Mutating a nanobody against a STAS domain protein

The target was a STAS domain-containing protein from Iodobacter: MSLLLEHHNGQTLARLQGELTIFNVAEAQDDLLNLLNHDEVIIDLSEVSELDSCGAQLLAILQAEAINTGKSIALFTLDPAMKHTFQNLGVMVCSKLPTEAHHDGS

The starting nanobody, numbered sequentially along its chain, was: QVQLVESGGGLVRPGGSLRLSCAASGSIFEKYNMGWYRQAPGKQRELVARINIAGRTYYADSVKGRFTISRDNAKNAVYLQMNSLKPEDTAVYYCNARDAKNLDIDYWGQGTQVTVSS

The predicted pose of the binder on its target:
Amino acid sequence: MSLLLEHHNGQTLARLQGELTIFNVAEAQDDLLNLLNHDEVIIDLSEVSELDSCGAQLLAILQAEAINTGKSIALFTLDPAMKHTFQNLGVMVCSKLPTEAHHDGS
Amino acid sequence: QVQLVESGGGLVRPGGSLRLSCAASGSIFEKYNMGWYRQAPGKQRELVARINIAGRTYYADSVKGRFTISRDNAKNAVYLQMNSLKPEDTAVYYCNARDAKNLDIDYWGQGTQVTVSS
């Protein structure tokens, strides 16, 4: 699993790649928790090859902790199966990335 | 559902000041990160300032030290105090409300014109 960060206009776009599952969630945890050092984060799940309920629960915990500390983490995916997984956990996901959150010169 | 109405735009000389207001109709202003964006003719809309649900602020480099964003949750209103205005600040200014958890929930005003000219 890899994580690439882009910082634009006070927002951090975190591009997650590979899998996030029970088999690697412990190795991924510190990198994902470091996202809480940023005030506004968008986690882009477009390149995630596999997400199980353990991975989704870690992301849900991050989103909840961000709010408890006056920050925000949004989860972005177009994959209907991931949306369904998050819906079952009561977690909000979004289908749009703000244009000011990434480096296309917008 | 939220409607946003901007006001306070106008014509001002370089070095002058304006205060923009954004009145929100609807409930639950505490759910939204608020922002001011601007769009000059022939350019893309750009972020000017943001204020999140906890009151933390962010400013574009071009306006730091000159502009101040604030929110009044009791009045469902957001303000932009613009000081030391430059011709480069000429644009239509838009108020934005974006849900802090779901970025698909996103509201924009119709905009207010700010013109800085000698």

All structures and effects described here were computed, not measured in experiments.

The first trial combined I28D, R56K and D106E, and the modelled interaction became much weaker. In the nanobody, Ile28 of CDR1 and Asp106 of CDR3 had no consistent target contact, while Arg56 of CDR2 formed a salt bridge with the target's Asp39, close to its like-charged Lys71. Lysine keeps that charge, so the contacts offered no clear explanation. The variant could not be placed reliably, and the starting sequence remained the working design.

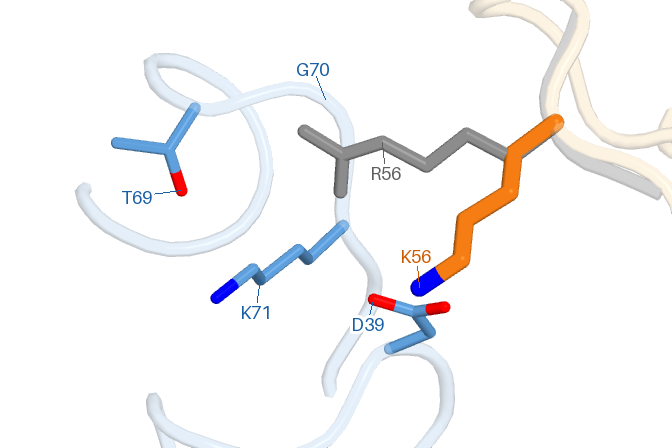
R56K overlaid on the earlier pose near target Asp39 and Lys71, with the old side chain gray, the new one orange and target residues blue. These views use one predicted model apiece and draw its polar contacts as dashes; some don't hold up in repeat predictions, and the text doesn't count them.

Trial 2 introduced Y58N, K101F and D104N, which were predicted to diminish binding sharply. Tyr58 in CDR2 had rested against the target's Asn9 and Gly10. In CDR3, Lys101 had touched target Ile67 and Met92, and Asp104 had hydrogen-bonded to target Ser95 and the backbone of Ser95 and Lys96. Losing a ring or either charge may have mattered, but no dependable pose emerged, and the variant was dropped.

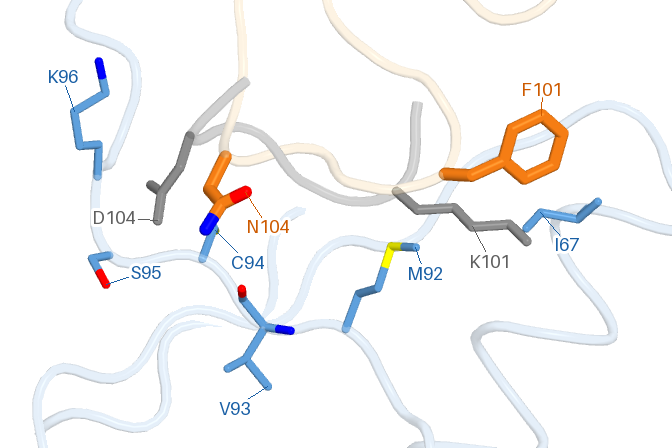
D104N and K101F overlaid on the earlier pose near target Ile67, Met92, Ser95 and Lys96.

With Y58L, N102G and L103F, trial 3 also gave a far weaker modelled interaction and was discarded. In CDR3, Asn102 had only grazed the target, but Leu103 had nestled among its Ile42, Ala74, Cys94 and Pro98. Phenylalanine suits such nonpolar surroundings in principle, so the missing Tyr58 ring or a more flexible loop could equally explain why the pose became uncertain.

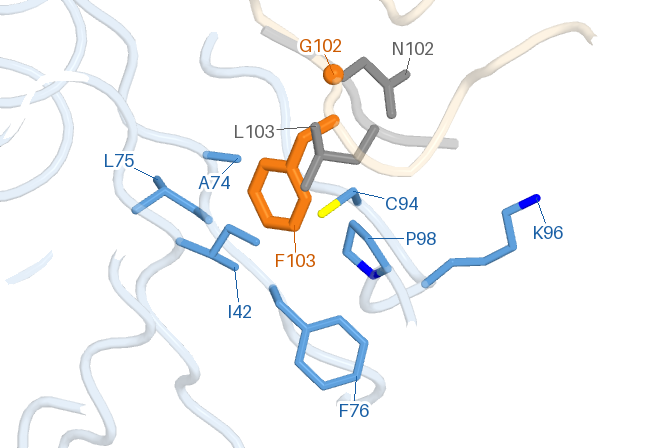
L103F and N102G overlaid on the earlier pose near target Ile42, Ala74, Cys94 and Pro98.

Trial 4 tested K101R, L103I and D104H, and predicted binding fell steeply. Isoleucine branches closer to the backbone than leucine, possibly altering the fit against target Ile42, while histidine lacks the carboxylate that had engaged target Ser95 and Lys96. No trustworthy complex was obtained, and the working design stood.

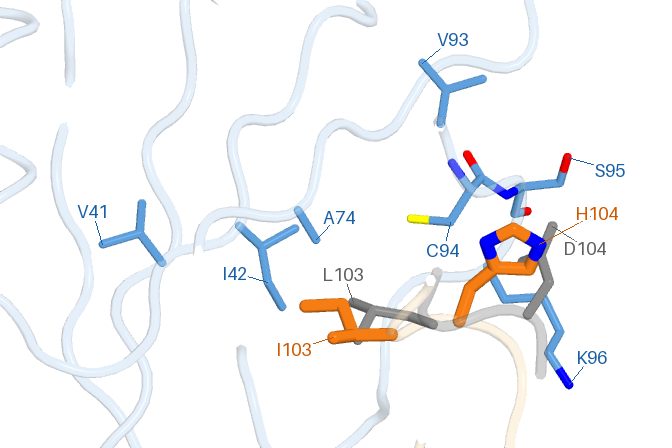
L103I and D104H overlaid on the earlier pose near target Ile42, Ala74, Ser95 and Lys96.

In trial 5, K101E, N102D and D104E made the modelled interaction much weaker. They crowded acidic groups into CDR3, beside the target's nonpolar Ile67 and Met92. Glutamate also reaches farther than aspartate and may have overshot the target backbone at Ser95 and Lys96. The variant found no clear placement and was set aside.

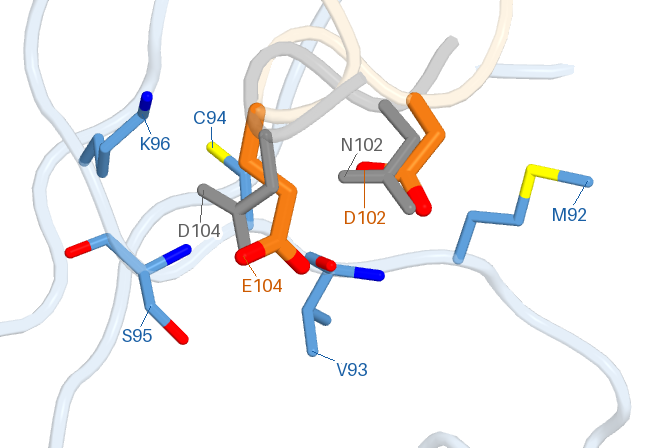
D104E and N102D overlaid on the earlier pose near target Met92, Ser95 and Lys96.

Trial 6 brought together R56P, Y58T and R98K, with a large predicted loss of binding. Proline could not keep the salt bridge to target Asp39, and threonine offered less surface to target Asn9 and Gly10. Arg98 in CDR3 had touched the target's Pro98 and paired with its Glu100, which lysine might still do. The pose was unresolved, and nothing was kept.

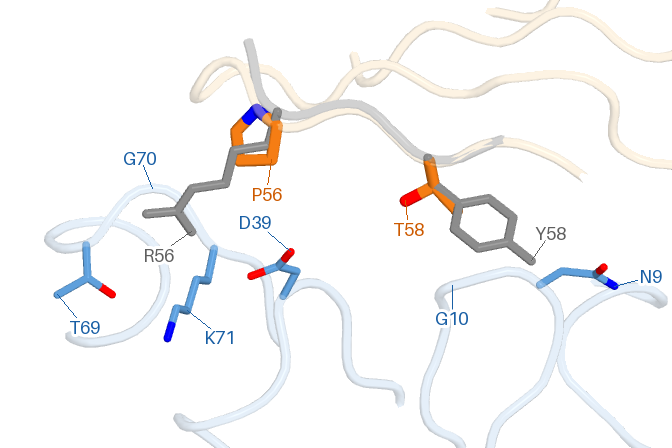
R56P and Y58T overlaid on the earlier pose near target Asn9, Gly10 and Asp39.

Trial 7 combined A54F, R56K and D106E, and the modelled interaction got stronger. In CDR2, Ala54 had touched only the target's Gly70, whereas Phe54 also reached its Lys71. Lys56 kept the salt bridge to target Asp39 without the close approach to Lys71, and the nanobody's Asn52 gained a hydrogen bond to target Glu40. These gains apparently outweighed Glu106 lying near the like-charged target Glu100 and Lys101 loosening its contacts. This became the working design, showing that two mutations from the first trial were acceptable in different company.

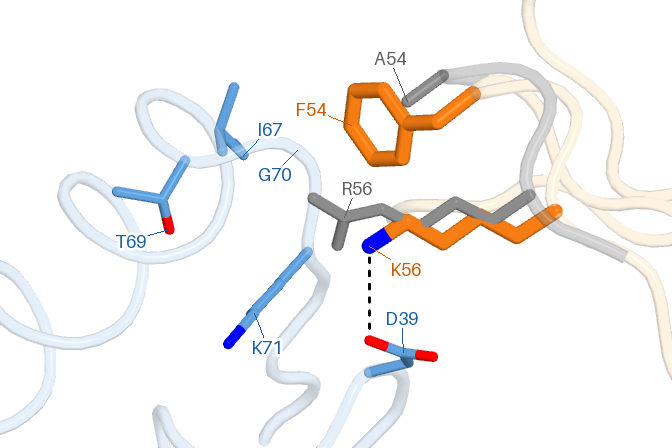
R56K and A54F beside target Asp39, Gly70 and Lys71.

Y58K, R98S and K101L, in trial 8, were predicted to diminish binding greatly. By now the nanobody's Tyr58 both lay against target Asn9 and hydrogen-bonded to it, a dual role that flexible lysine might fill poorly. Serine gave up the salt bridge to target Glu100, while Lys101 had had little contact to lose. The pose was too uncertain to separate these effects, and the variant was rejected.

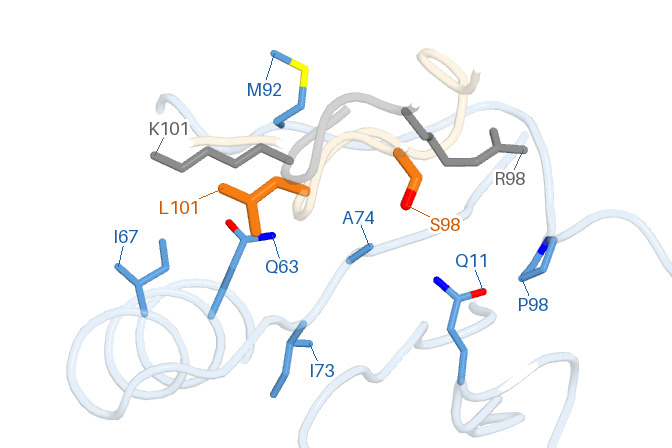
K101L and R98S near target Ile67, Met92 and Pro98.

Trial 9 paired Y58P with D104A, and the modelled interaction weakened drastically. Neither new side chain can form hydrogen bonds, so the pair probably loosened two separate holds, on the target's Asn9 and on its Ser95 and Lys96. With no credible pose, it was not carried forward.

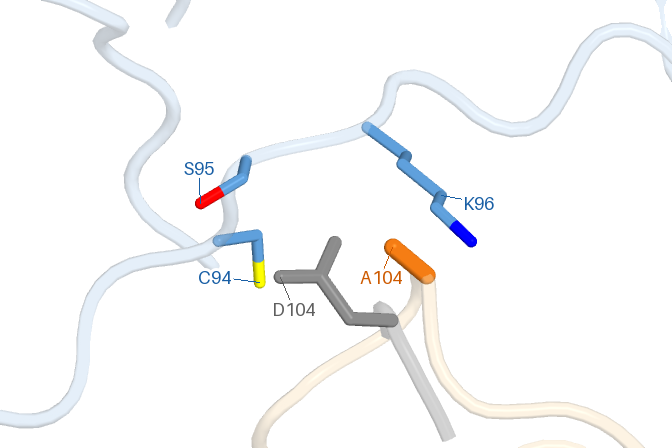
D104A overlaid on the earlier pose near target Cys94, Ser95 and Lys96.

In trial 10, R50S, Y58G and R98S cut predicted binding severely. Arg50 in CDR2 had formed a salt bridge with the target's Glu40, leaned on its Gln11 and hydrogen-bonded to the backbone of its Asn9. Shrinking three large side chains presumably removed too much contact to define a pose. The working design was unchanged.

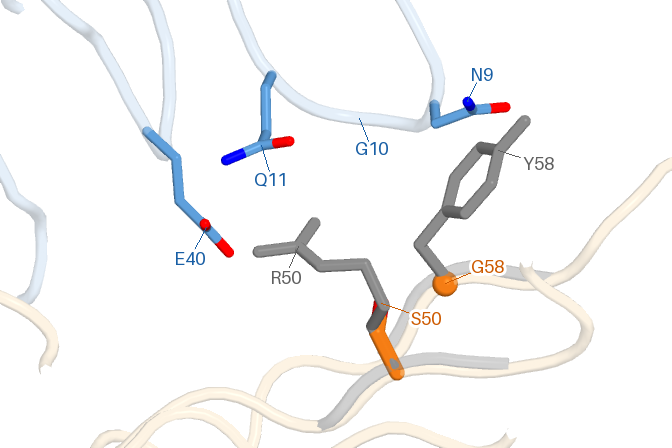
R50S and Y58G overlaid on the earlier pose near target Asn9, Gly10, Gln11 and Glu40.

Trial 11 made L103V and D104T, which left the modelled interaction far weaker. Valine would reach less deeply toward target Ile42 and Ala74, and threonine's hydroxyl may be a poor substitute for a carboxylate facing the target backbone. The placement was unreliable, and both mutations were dropped.

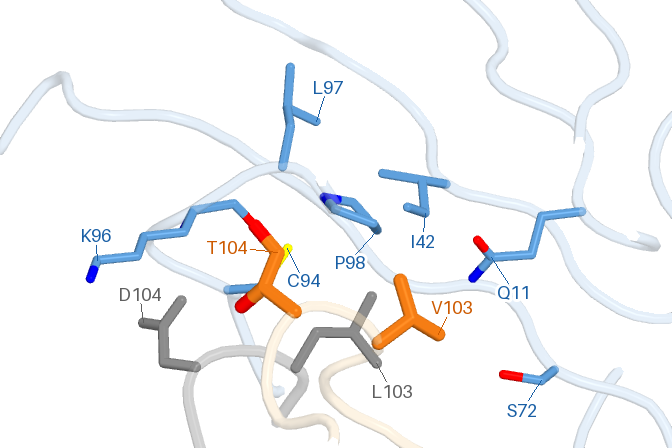
L103V and D104T near target Ile42, Cys94, Lys96 and Pro98.

For trial 12, the mutations were N52I, F54D and K56P, and predicted binding declined steeply. The nanobody shifted on the target. Ile52 touched target Glu40 and Lys71 but lost the hydrogen bond to Glu40, Asp54 touched only target Gly70, and Pro56 met target Asp39 without a salt bridge. Although Lys101 regained contact with target Met92, trading polar bonds for simple contact beside two acidic residues seemed costly, and the variant was discarded.

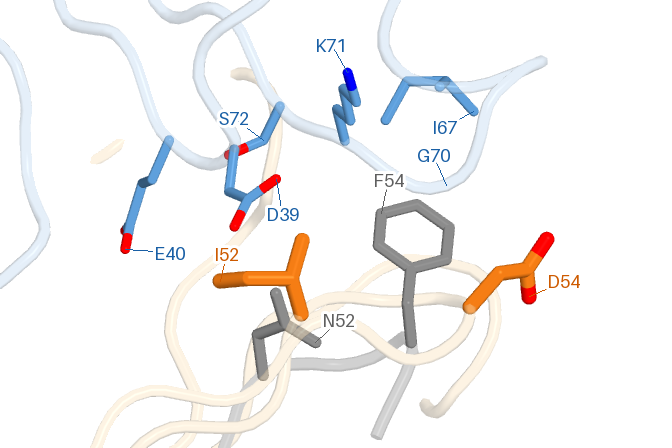
N52I and F54D beside target Glu40, Gly70 and Lys71.

Trial 13 combined Y58K and L103I, again making the modelled interaction much weaker. Both had appeared in earlier losing combinations. Removing the ring from target Asn9 and Gly10, or reshaping the contact with target Ile42 and Ala74, could account for the ill-defined pose. Neither mutation was retained.

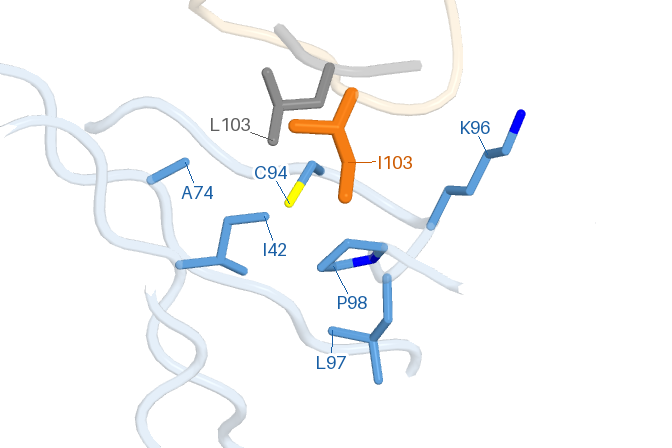
L103I near target Ile42, Ala74, Cys94 and Pro98.

Trial 14 introduced I28D, R98L and K101L, which were predicted to boost binding. Where Lys101 had only brushed the target, Leu101 settled against its helix residue Ile67, a plausible gain from matching nonpolar surfaces. Asp28 and Leu98 made no lasting target contact, and the nanobody's Asp104 lost some contact with target Lys96. The salt bridge from Arg98 to target Glu100 was evidently dispensable here. No single mutation could be credited, and all three entered the working design.

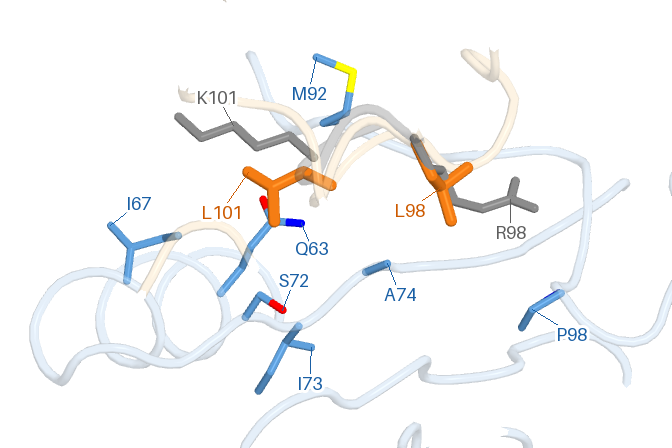
K101L and R98L near target Gln63, Ile67, Met92 and Pro98.

With A100T, L101V and D104Q, trial 15 produced a large drop in predicted binding. In CDR3, Ala100 had skimmed the target's Ser72 and Ala74, where threonine would add bulk. Valine might fall short of target Ile67, and glutamine changed both the length and charge of the group bonding to the target backbone. No convincing pose remained, and the variant was set aside.

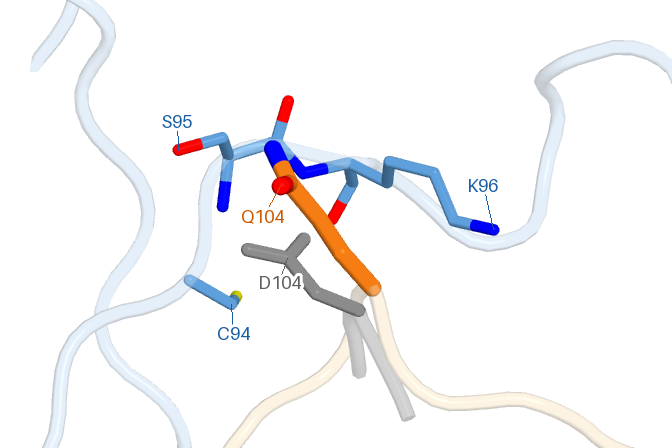
D104Q overlaid on the earlier pose near target Cys94, Ser95 and Lys96.

Trial 16 paired R50Y with N52V, and the modelled interaction became far weaker. The nanobody's Arg50 and Asn52 had both bonded to target Glu40. The variant bound differently in the model, with Tyr50 against target Phe76 and Leu78, and Valine at position 52 against target Ser46. This suggested that the polar pair had helped set the original pose, and the working design kept it.

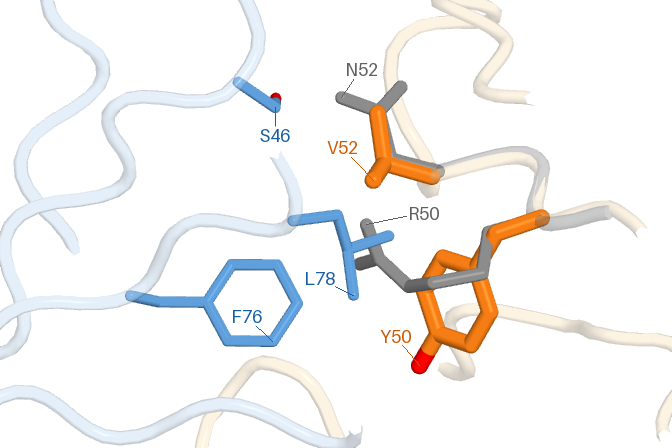
R50Y and N52V near target Ser46, Phe76 and Leu78, with the old binder overlaid on the new pose.

In trial 17, F54W, Y58R and L103A were predicted to diminish binding heavily. Tryptophan enlarged a residue already touching target Ile67, Gly70 and Lys71, arginine displaced the ring beside target Asn9, and alanine probably left a gap near target Ile42. The nanobody could not be positioned with confidence, and the mutations were rejected.

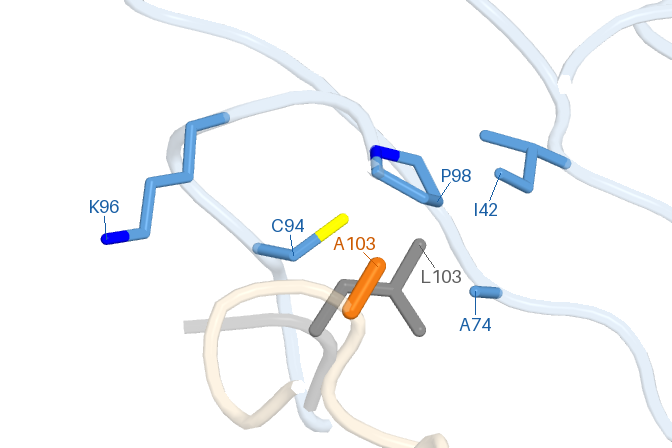
L103A near target Ile42, Ala74, Cys94 and Pro98.

Trial 18 combined F54G and L103Y, and the modelled interaction grew stronger. The pose shifted, and Gly54 exchanged the ring's contacts for a backbone-to-backbone hydrogen bond with target Gly70, perhaps because glycine allowed a closer approach. Tyr103 met the same target residues as leucine had, Ile42, Ala74, Cys94 and Pro98, possibly covering them more fully. Asn33 in CDR1 gained contact with target Glu40, while Asn52 lost its hydrogen bond there. The pair was adopted into the working design, though their separate contributions were unknown.

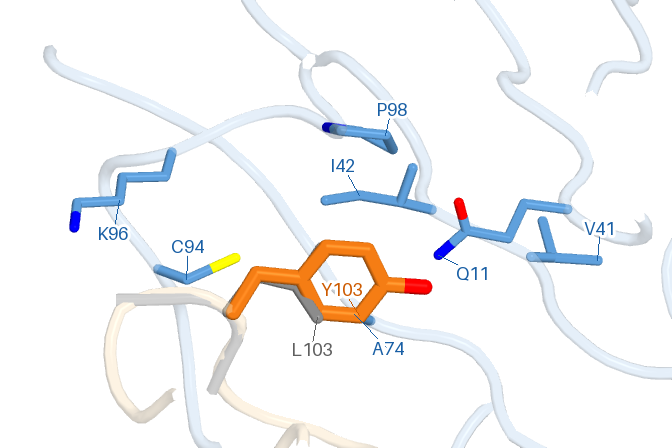
L103Y beside target Ile42, Ala74, Cys94 and Pro98.

Trial 19 tested G54R, Y58E and D104I, and predicted binding dropped sharply. Arginine may have disturbed the backbone contact with target Gly70, glutamate removed the ring from target Asn9 and Gly10, and isoleucine's side chain could not hydrogen-bond to target Ser95 or Lys96. The pose was uncertain, and the variant was dropped.

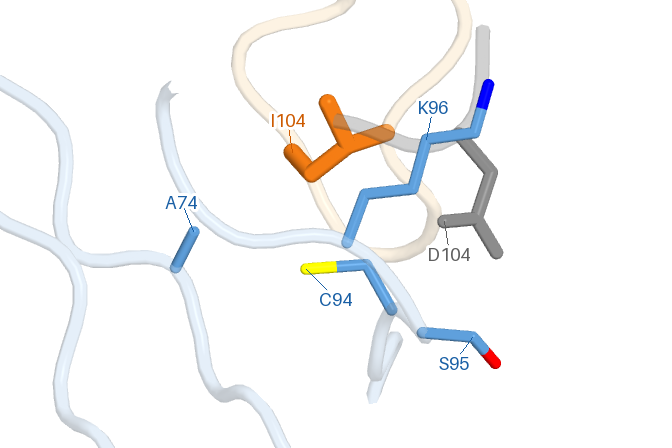
D104I overlaid on the earlier pose near target Cys94, Ser95 and Lys96.

The best design came from trial 18 and carried I28D, A54G, R56K, R98L, K101L, L103Y and D106E. Its interface was modelled with confidence, and its predicted binding was far stronger than at the start.

Its sequence was: QVQLVESGGGLVRPGGSLRLSCAASGSDFEKYNMGWYRQAPGKQRELVARINIGGKTYYADSVKGRFTISRDNAKNAVYLQMNSLKPEDTAVYYCNALDALNYDIEYWGQGTQVTVSS

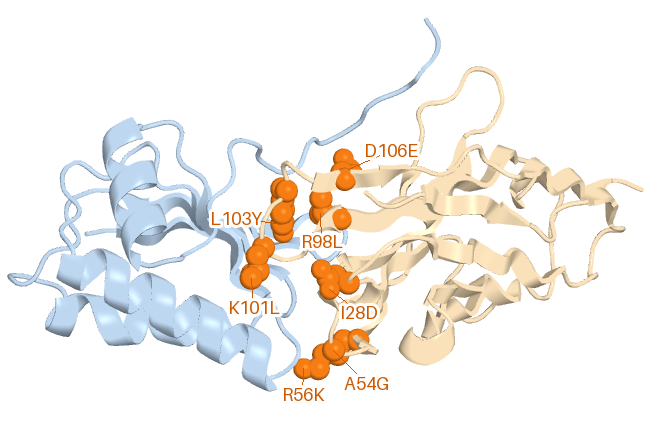
The whole final complex, with the target pale blue, the nanobody pale orange and side chains that differ from the start as orange spheres.

The predictions favored nonpolar surface in CDR3: leucine at 101 against the target's Gln63, Ile67 and Met92, and tyrosine at 103 over its Ile42, Ala74, Cys94 and Pro98. Beside these, Asp104 accepted hydrogen bonds from the target backbone at Ser95 and Lys96. They also favored polar partners for the target's acidic residues, with Arg50, Asn33 and Asn52 around Glu40, and Lys56 facing Asp39. The nanobody's Tyr58 covered target Asn9 and Gly10, and position 54 served with phenylalanine or, in the best design, a glycine bonded to target Gly70.

The predictions argued against replacing the nanobody's Tyr58, Asp104 or Arg50, putting proline at 56, or using small or beta-branched residues at 103. Every variant with such a change was predicted to bind much more weakly. Each also carried other mutations, however, so these are recurring patterns and not isolated effects.